Scientist: The target is a SnoaL-like polyketide cyclase from Gimesia aquarii.

Target sequence: MSVDEQKSMSRSILELWGSHNTIQTEDLVTANYVSHQQPSPDSSGASTLKREEWEQLLKDFHEAFSEGSVQILSQIAENNLVASRWEFTATQGGDFRGSSSSGKTTTWTGVQTDRYEGGKIAESWVNWDKASFLEGLA

Starting minibinder: SRRFRDLFRRRFGGGDDREDKRRMLQYLAYQIPMLRQHLRLARRAEQRQPSPATESMISDLASELEDAEEDFIEVARE

In silico complex, binder last:
């Protein structure tokens, strides 16, 4: 799998969070996919999500946020890893993982690194600017 | 930083300063190692092949890591 194909797939996995995109994961992630997420207030201390838990997070996000869109700011590749710096904008219309509904639009940035195995994403690490996210919802 | 603490308390605070502190430290304790990992990747990629993309990502990640480390120290002092 070429670096350009890996970068394209890393864009696609981030685009899943957009409000008008269908969540289709079979061609993007491995059966044993793991996502390392930043903890949330309702987390029981676990920051690592198995594939099914990550897919449920995607669904919960779509239910709580609307008008969501991602912009890829830059991408780098090293061996079987792709890091994508992104900016996301969305409007919070519902409760999300311990964060009460605000009705407000917020914009925040983050980085996701994806590890490739067998032409699919096997593992991801995600960090994002929680301060900017919270400021927009204040 | 003061901005992070104020925003966190407004959104997630329960009025108990000790519990708010614990939750902020828990968040930062997860964030810092992950930012270090992202930064190590970006620096390794730059060492192999410098580019505007690697330079930009390193600058952004380093700034975020410094902010997170400063926030951790500041919250821990409370």
């Amino acid at each position: 799998m070429s670096v350009d194909e890996q970068k394209s797939m890393s864009r696609s996995i981030l685009e899943l969070w957009g409000s008008h995109n269908t969540i289709q994961t079979e061609d993007l992630v491995t059966a044993n996919y793991v996502s390392h997420q930043q903890p949330s207030p309702d987390s029981s201390g676990a920051s690592t999500l198995k594939r099914e838990e990550w897919e449920q997070l995607l669904k919960d996000f779509h239910e709580a946020f609307s008008e969501g869109s991602v912009q890829i700011l830059s991408q780098i590749a090293e061996n079987n890893l792709v890091a994508s710096r992104w900016e996301f904008t969305a409007t919070q219309g519902g409760d999300f993982r311990g964060s009460s509904s605000s009705g407000k639009t917020t914009t925040w940035t983050g980085v996701q690194t994806d590890r490739y195995e067998g032409g699919k994403i096997a593992e991801s690490w995600v960090n994002w600017d929680k301060a900017s996210f919270l400021e927009g919802l204040a | 930083s003061r901005r992070f603490r104020d925003l966190f308390r407004r959104r997630f605070g329960g009025g108990d300063d000790r519990e708010d502190k614990r939750r902020m430290l828990q968040y930062l304790a997860y964030q810092i190692p992950m930012l270090r990992q992202h930064l190590r990747l970006a620096r390794r990629a730059e060492q192999r092949q410098p580019s505007p993309a690697t330079e930009s990502m390193i600058s952004d990640l380093a700034s975020e890591l410094e902010d997170a480390e400063e926030d951790f120290i500041e919250v821990a002092r409370e």

All structures and binding outcomes here are computed predictions, not laboratory measurements.

True or false: the binder swap M57L gives a design that binds less tightly than our starting template.

Colleague: True, it is predicted to bind far less tightly. M57, on the binder's third helix, nestles against the target's S74, I76, A83, S84 and R85. With leucine, the binder cannot be placed reliably, so there are no new contacts to compare. Perhaps flexible methionine fits this surface in a way that branched leucine cannot.

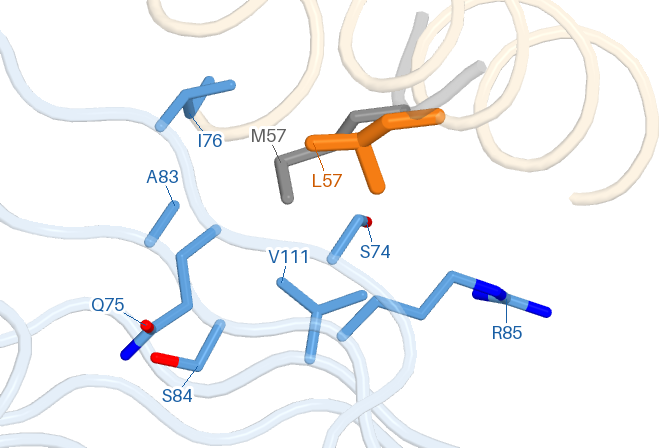
M57L near target S74, I76 and A83 to R85, with the old side chain gray, the new one orange and target residues blue. Here and below, any dashes link polar atoms that lie close in one sampled model; a bond that most other predictions lack is treated as absent in the text.

Scientist: Is Y30W likely to strengthen binding?

Colleague: Yes, predicted binding improves, and this design becomes the template. On the binder's second helix, tyrosine touches the target's P39 and S47. Tryptophan keeps P39 and trades S47 for Q37, Q38 and N127. Its larger ring probably covers more surface, outweighing a lost contact between binder F12 and target K130.

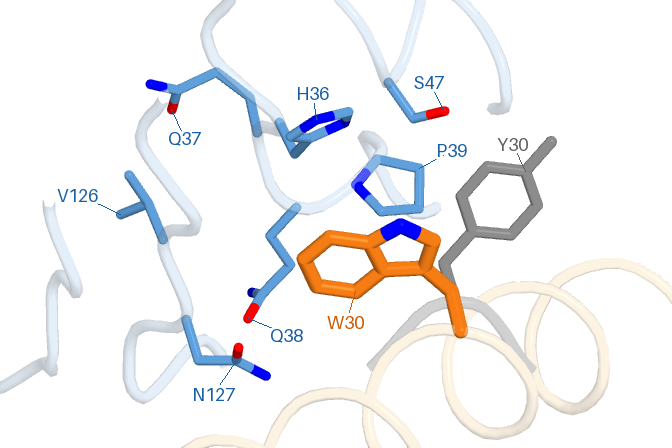
Y30W with target Q37, Q38, P39, S47 and N127.

Scientist: Which direction does binding move with E64Q?

Colleague: Sharply downward in the prediction, so E64 stays. This third-helix glutamate forms a salt bridge with target R85, whereas neutral glutamine only grazes target N127. Binder Q31 also loses its backbone hydrogen bond to N127. Those losses accompany the drop, but they don't establish that the charge is required.

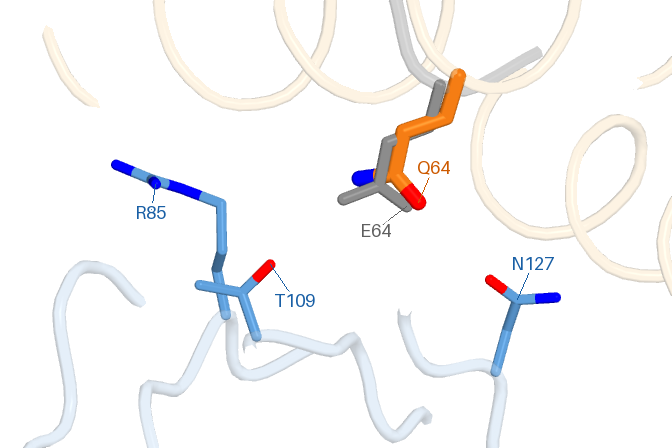
E64Q with target R85, T109 and N127.

Scientist: True or false: the R3Y design binds less tightly than the template.

Colleague: True, modelled binding is much weaker. R3, on the binder's first helix, pairs with the negatively charged target E135, while tyrosine finds no lasting partner. The contacts alone can't tell us whether the trouble is losing arginine or introducing an aromatic ring.

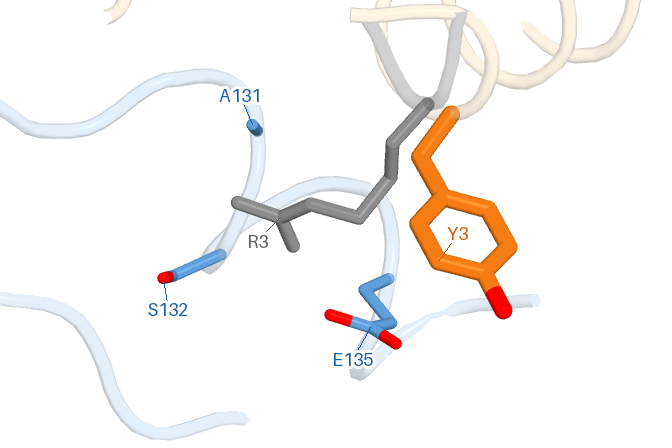
R3Y with target A131, S132 and E135.

Scientist: Is Q37F likely to tighten binding?

Colleague: Yes, it is expected to, and F37 joins W30 in the template. The binder's second-helix glutamine only brushes target W125. Phenylalanine rests against both W125 and T113, and binder R44 gains a contact with target E78. A nonpolar ring plausibly suits the broad surface of tryptophan better than a polar amide does.

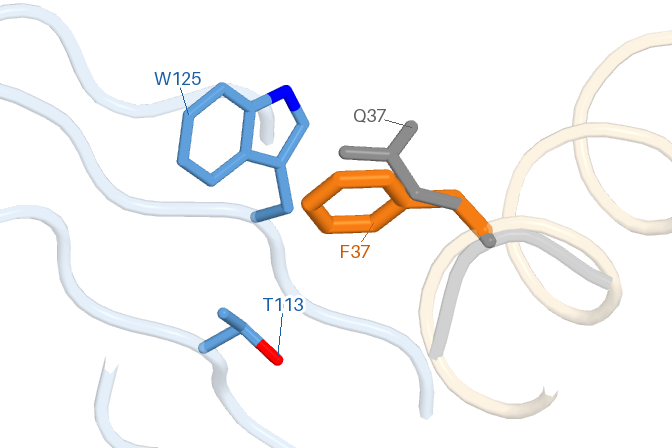
Q37F with target T113 and W125.

Scientist: Which way does binding move with R3S?

Colleague: Nowhere much; the prediction stays about flat, and the template keeps R3. Serine gives up the salt bridge to target E135 and makes no stable contact of its own. That bridge therefore looks dispensable, and the earlier penalty probably reflects something about tyrosine that the contacts don't reveal.

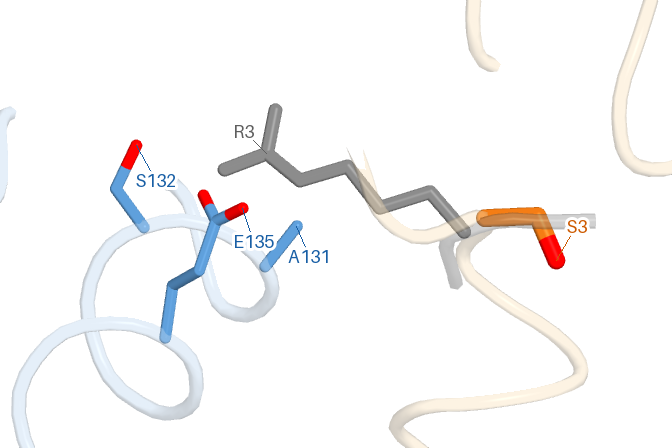
R3S with target A131, S132 and E135.

Scientist: True or false: R22A loosens the binder's hold.

Colleague: True, computed binding weakens, so R22 stays. This second-helix arginine only skims target S44, and alanine has no regular contact at all. Such a marginal interaction doesn't readily explain the loss.

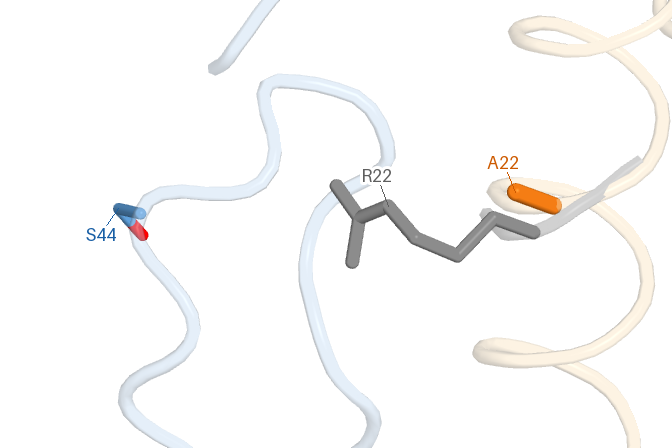
R22A with target S44.

Scientist: Is A45R likely to strengthen binding?

Colleague: No, it is predicted to weaken it greatly. A45, on the binder's second helix, sets its methyl group against target I76. With arginine, no dependable arrangement of the complex emerges. My inference is that the helix lies too close to the target here to accept a long side chain.

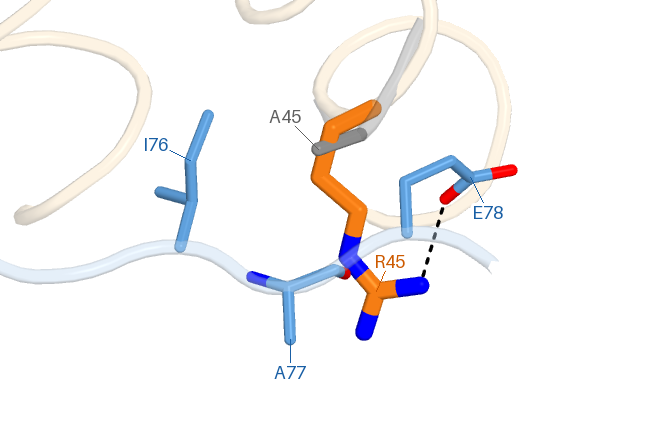
A45R with target I76, A77 and E78.

Scientist: Which direction does binding move with F8D?

Colleague: Upward, by prediction, and D8 enters the template. On the first helix, phenylalanine leans on target P41; aspartate instead forms a salt bridge with target K130. Binder F4 now meets target K130 and A131, and binder R11 settles against target S99. In exchange, binder Q26 and L35 lose touch with target S44 and N127 respectively, and binder Y27 loses its hydrogen bond to target Q38. The new charge pair may seat the first helix well enough to repay those losses.

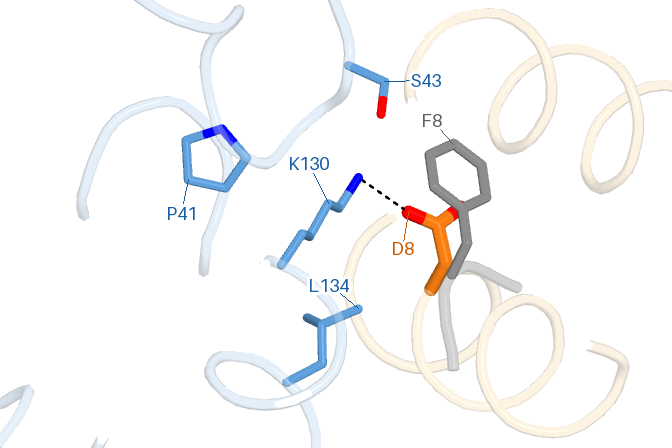
F8D with target P41, S43, K130 and L134.

Scientist: True or false: the L7R design binds less tightly than this new template.

Colleague: True, and by a wide predicted margin. Binder L7 lies against target L134 and E135. Arginine touches A131 and E135 but leaves L134. The bridge from binder D8 to target K130 also goes, as do binder R11's contact with target S99 and its hydrogen bond to the S100 backbone. Leucine seems to be a hydrophobic anchor that positions its neighbours.

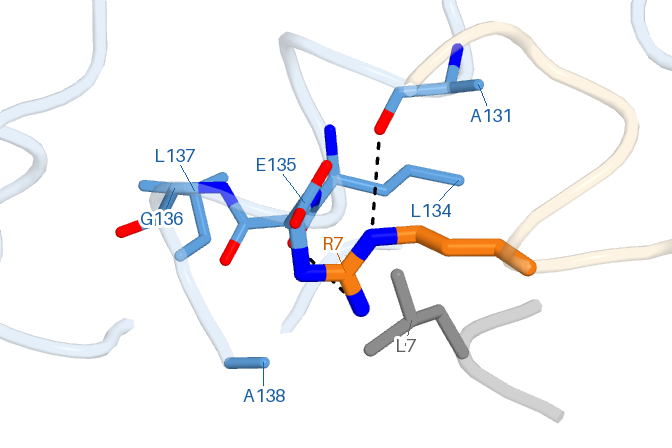
L7R with target A131, L134 and E135.

Scientist: Is F37Y likely to improve binding?

Colleague: No, modelled binding falls steeply. Binder F37 sits against target T113 and W125, whereas the tyrosine design has no trustworthy placement. The only addition is a hydroxyl, so I suspect the site lacks either room for it or a hydrogen-bond partner to offset burying it.

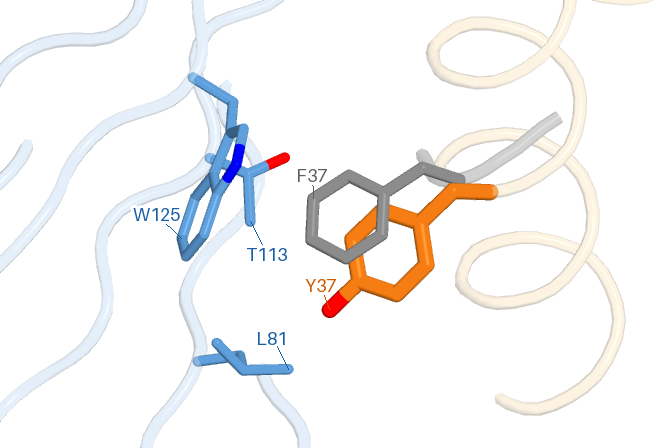
F37Y with target L81, T113 and W125.

Scientist: Where does binding go with E64K?

Colleague: It stays roughly level in the prediction, so the template retains E64. Lysine replaces the salt bridge to target R85 with a hydrogen bond to target T109. Other contacts shift both ways: binder L35, for example, regains target N127, while binder Q31 no longer rests against it. Since reversing the charge is tolerated, the bridge appears optional, and the large loss with glutamine remains unexplained.

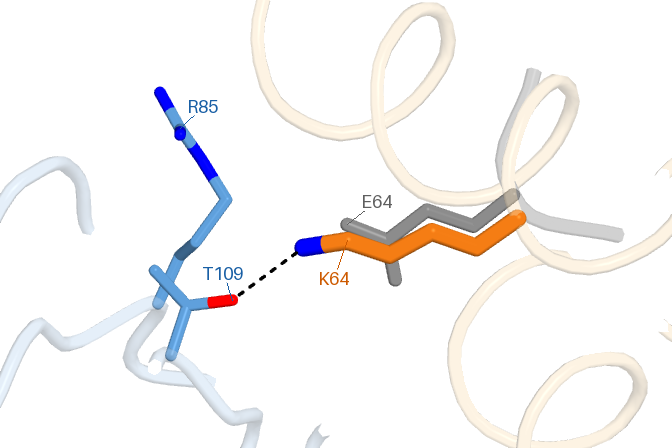
E64K with target R85 and T109.

Scientist: True or false: F37Q leaves the design binding less tightly than the template.

Colleague: True, predicted binding declines. Phenylalanine's contacts with target T113 and W125 shrink to a glancing touch on W125. Binder F4, F12 and Q31 pick up interactions elsewhere, while binder R11 loses some. This reversal supports the value of the ring at position 37, now with D8 present too.

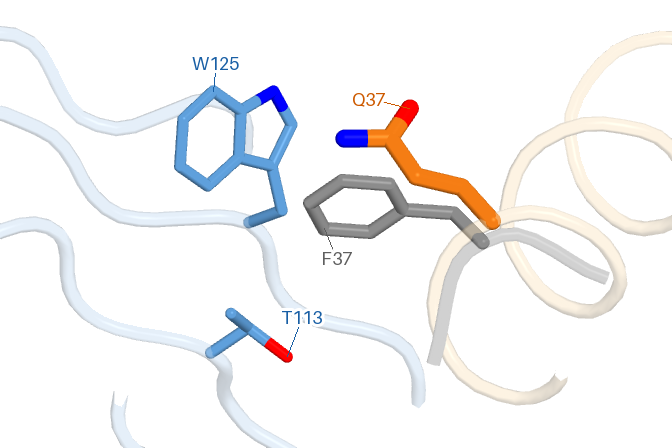
F37Q with target T113 and W125.

Scientist: Is L7K likely to strengthen binding?

Colleague: No, it is expected to be far weaker. Lysine reaches target A131 in place of leucine's partners, L134 and E135. Binder R3 and D8 both lose their salt bridges, and binder R11 slips off target S99, although binder F12 gains target K130. Both positively charged replacements abandon L134, which strengthens the case for a hydrophobic side chain here.

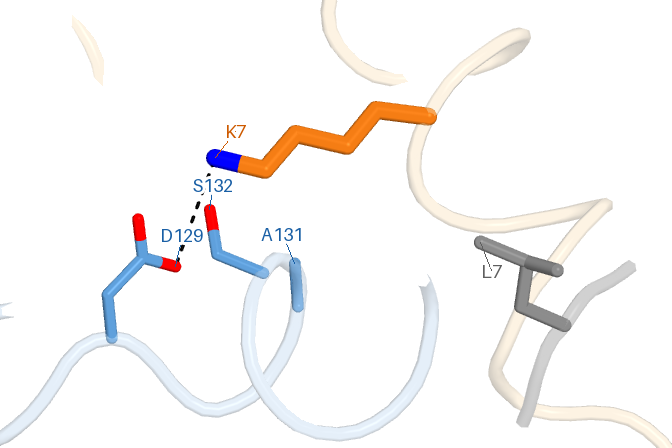
L7K, with the old binder laid onto the new pose, near target D129, A131 and S132.

Scientist: Which direction does binding move with Y27Q?

Colleague: Downward, as computed, so Y27 stays. This second-helix tyrosine lies along target Q38 and K130 and hydrogen-bonds to the K130 backbone. Glutamine still touches K130, but bonds to target S43 and the P39 backbone. Contacts on the first helix rearrange too, with binder F12 losing target G98. The new hydrogen bonds apparently don't make up for the ring's broad fit.

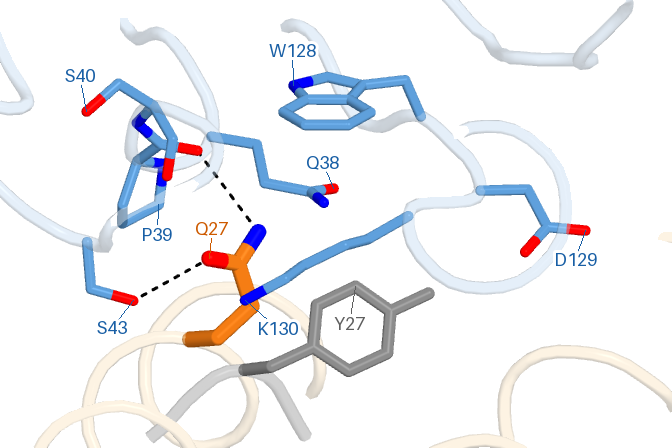
Y27Q with target Q38, P39, S43 and K130.

Scientist: True or false: the A45I design holds the target less tightly than the template does.

Colleague: True, its predicted hold is weaker. Isoleucine keeps alanine's contact with target I76 and adds A77 and E78. However, binder L41 loses target I76 and E78, and binder A42 loses I76 as well. The extra bulk probably props the helix away from the surface, which would also fit the arginine result.

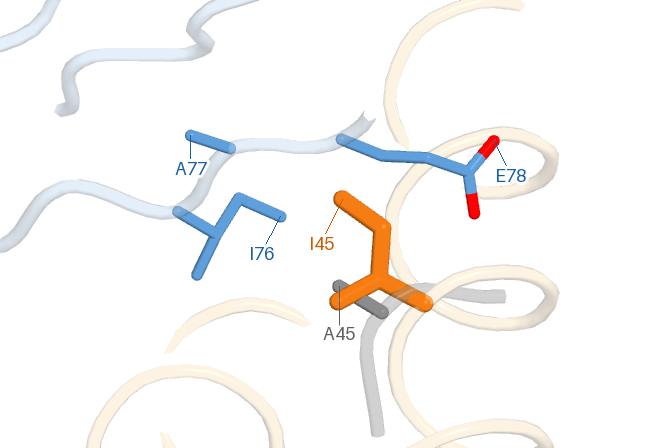
A45I with target I76, A77 and E78.

Scientist: Is R44N likely to strengthen binding?

Colleague: No, the prediction is about neutral, and the template is unchanged. Arginine and asparagine both touch target E78 from the second helix, suggesting that this contact needs no positive charge. Elsewhere, binder R11 gains a hydrogen bond to target S99, and binder M57 loses touch with target Q75.

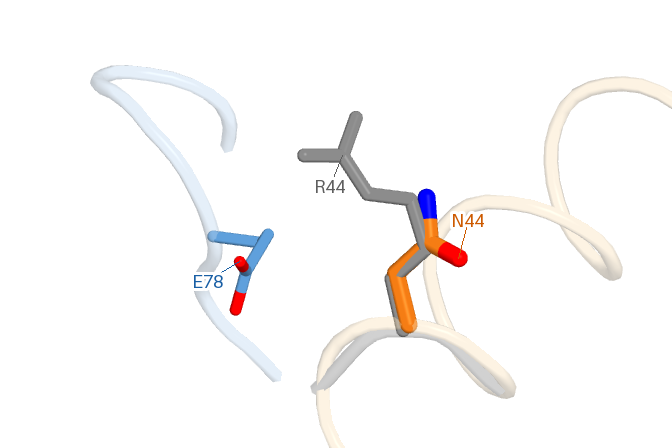
R44N with target E78.

Scientist: Which design comes out best overall?

Colleague: The one carrying F8D+Y30W+Q37F. It is predicted to bind far better than the start, and its interface is modelled with confidence.

Its sequence is: SRRFRDLDRRRFGGGDDREDKRRMLQYLAWQIPMLRFHLRLARRAEQRQPSPATESMISDLASELEDAEEDFIEVARE

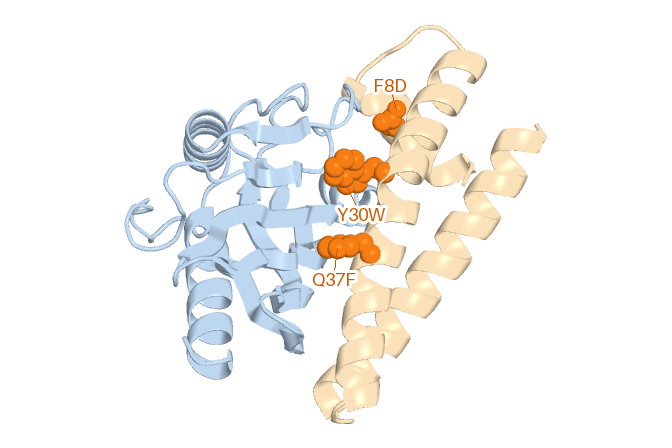
The whole final complex, with the target pale blue, the binder pale orange and the side chains of F8D+Y30W+Q37F as orange spheres.

Scientist: What does this target want from a binder?

Colleague: The predictions favor well-fitted nonpolar side chains on all three helices. On the first, that means leucine at 7 against target L134, beside an aspartate at 8 that pairs with target K130. The second does best with aromatic rings: tyrosine at 27 along target Q38 and K130, tryptophan at 30 across target H36 to P39, and phenylalanine at 37 against target T113 and W125. Around target I76, the preference is for a small alanine at 45 and, from the third helix, a flexible methionine at 57. Binder R11, F12, Q31, M34, H38 and L41 also line the modelled interface, though no swap tests them.

The predictions argue against positive charge at 7, bulk at 45, glutamine at 27 or 37, and even the conservative-looking M57L and F37Y. The salt bridges from binder positions 3 and 64 seem replaceable, as does the charge at 44, but the choice of replacement matters: R3S and E64K are tolerated, while R3Y and E64Q, like R22A, are best avoided for reasons the contacts leave unclear.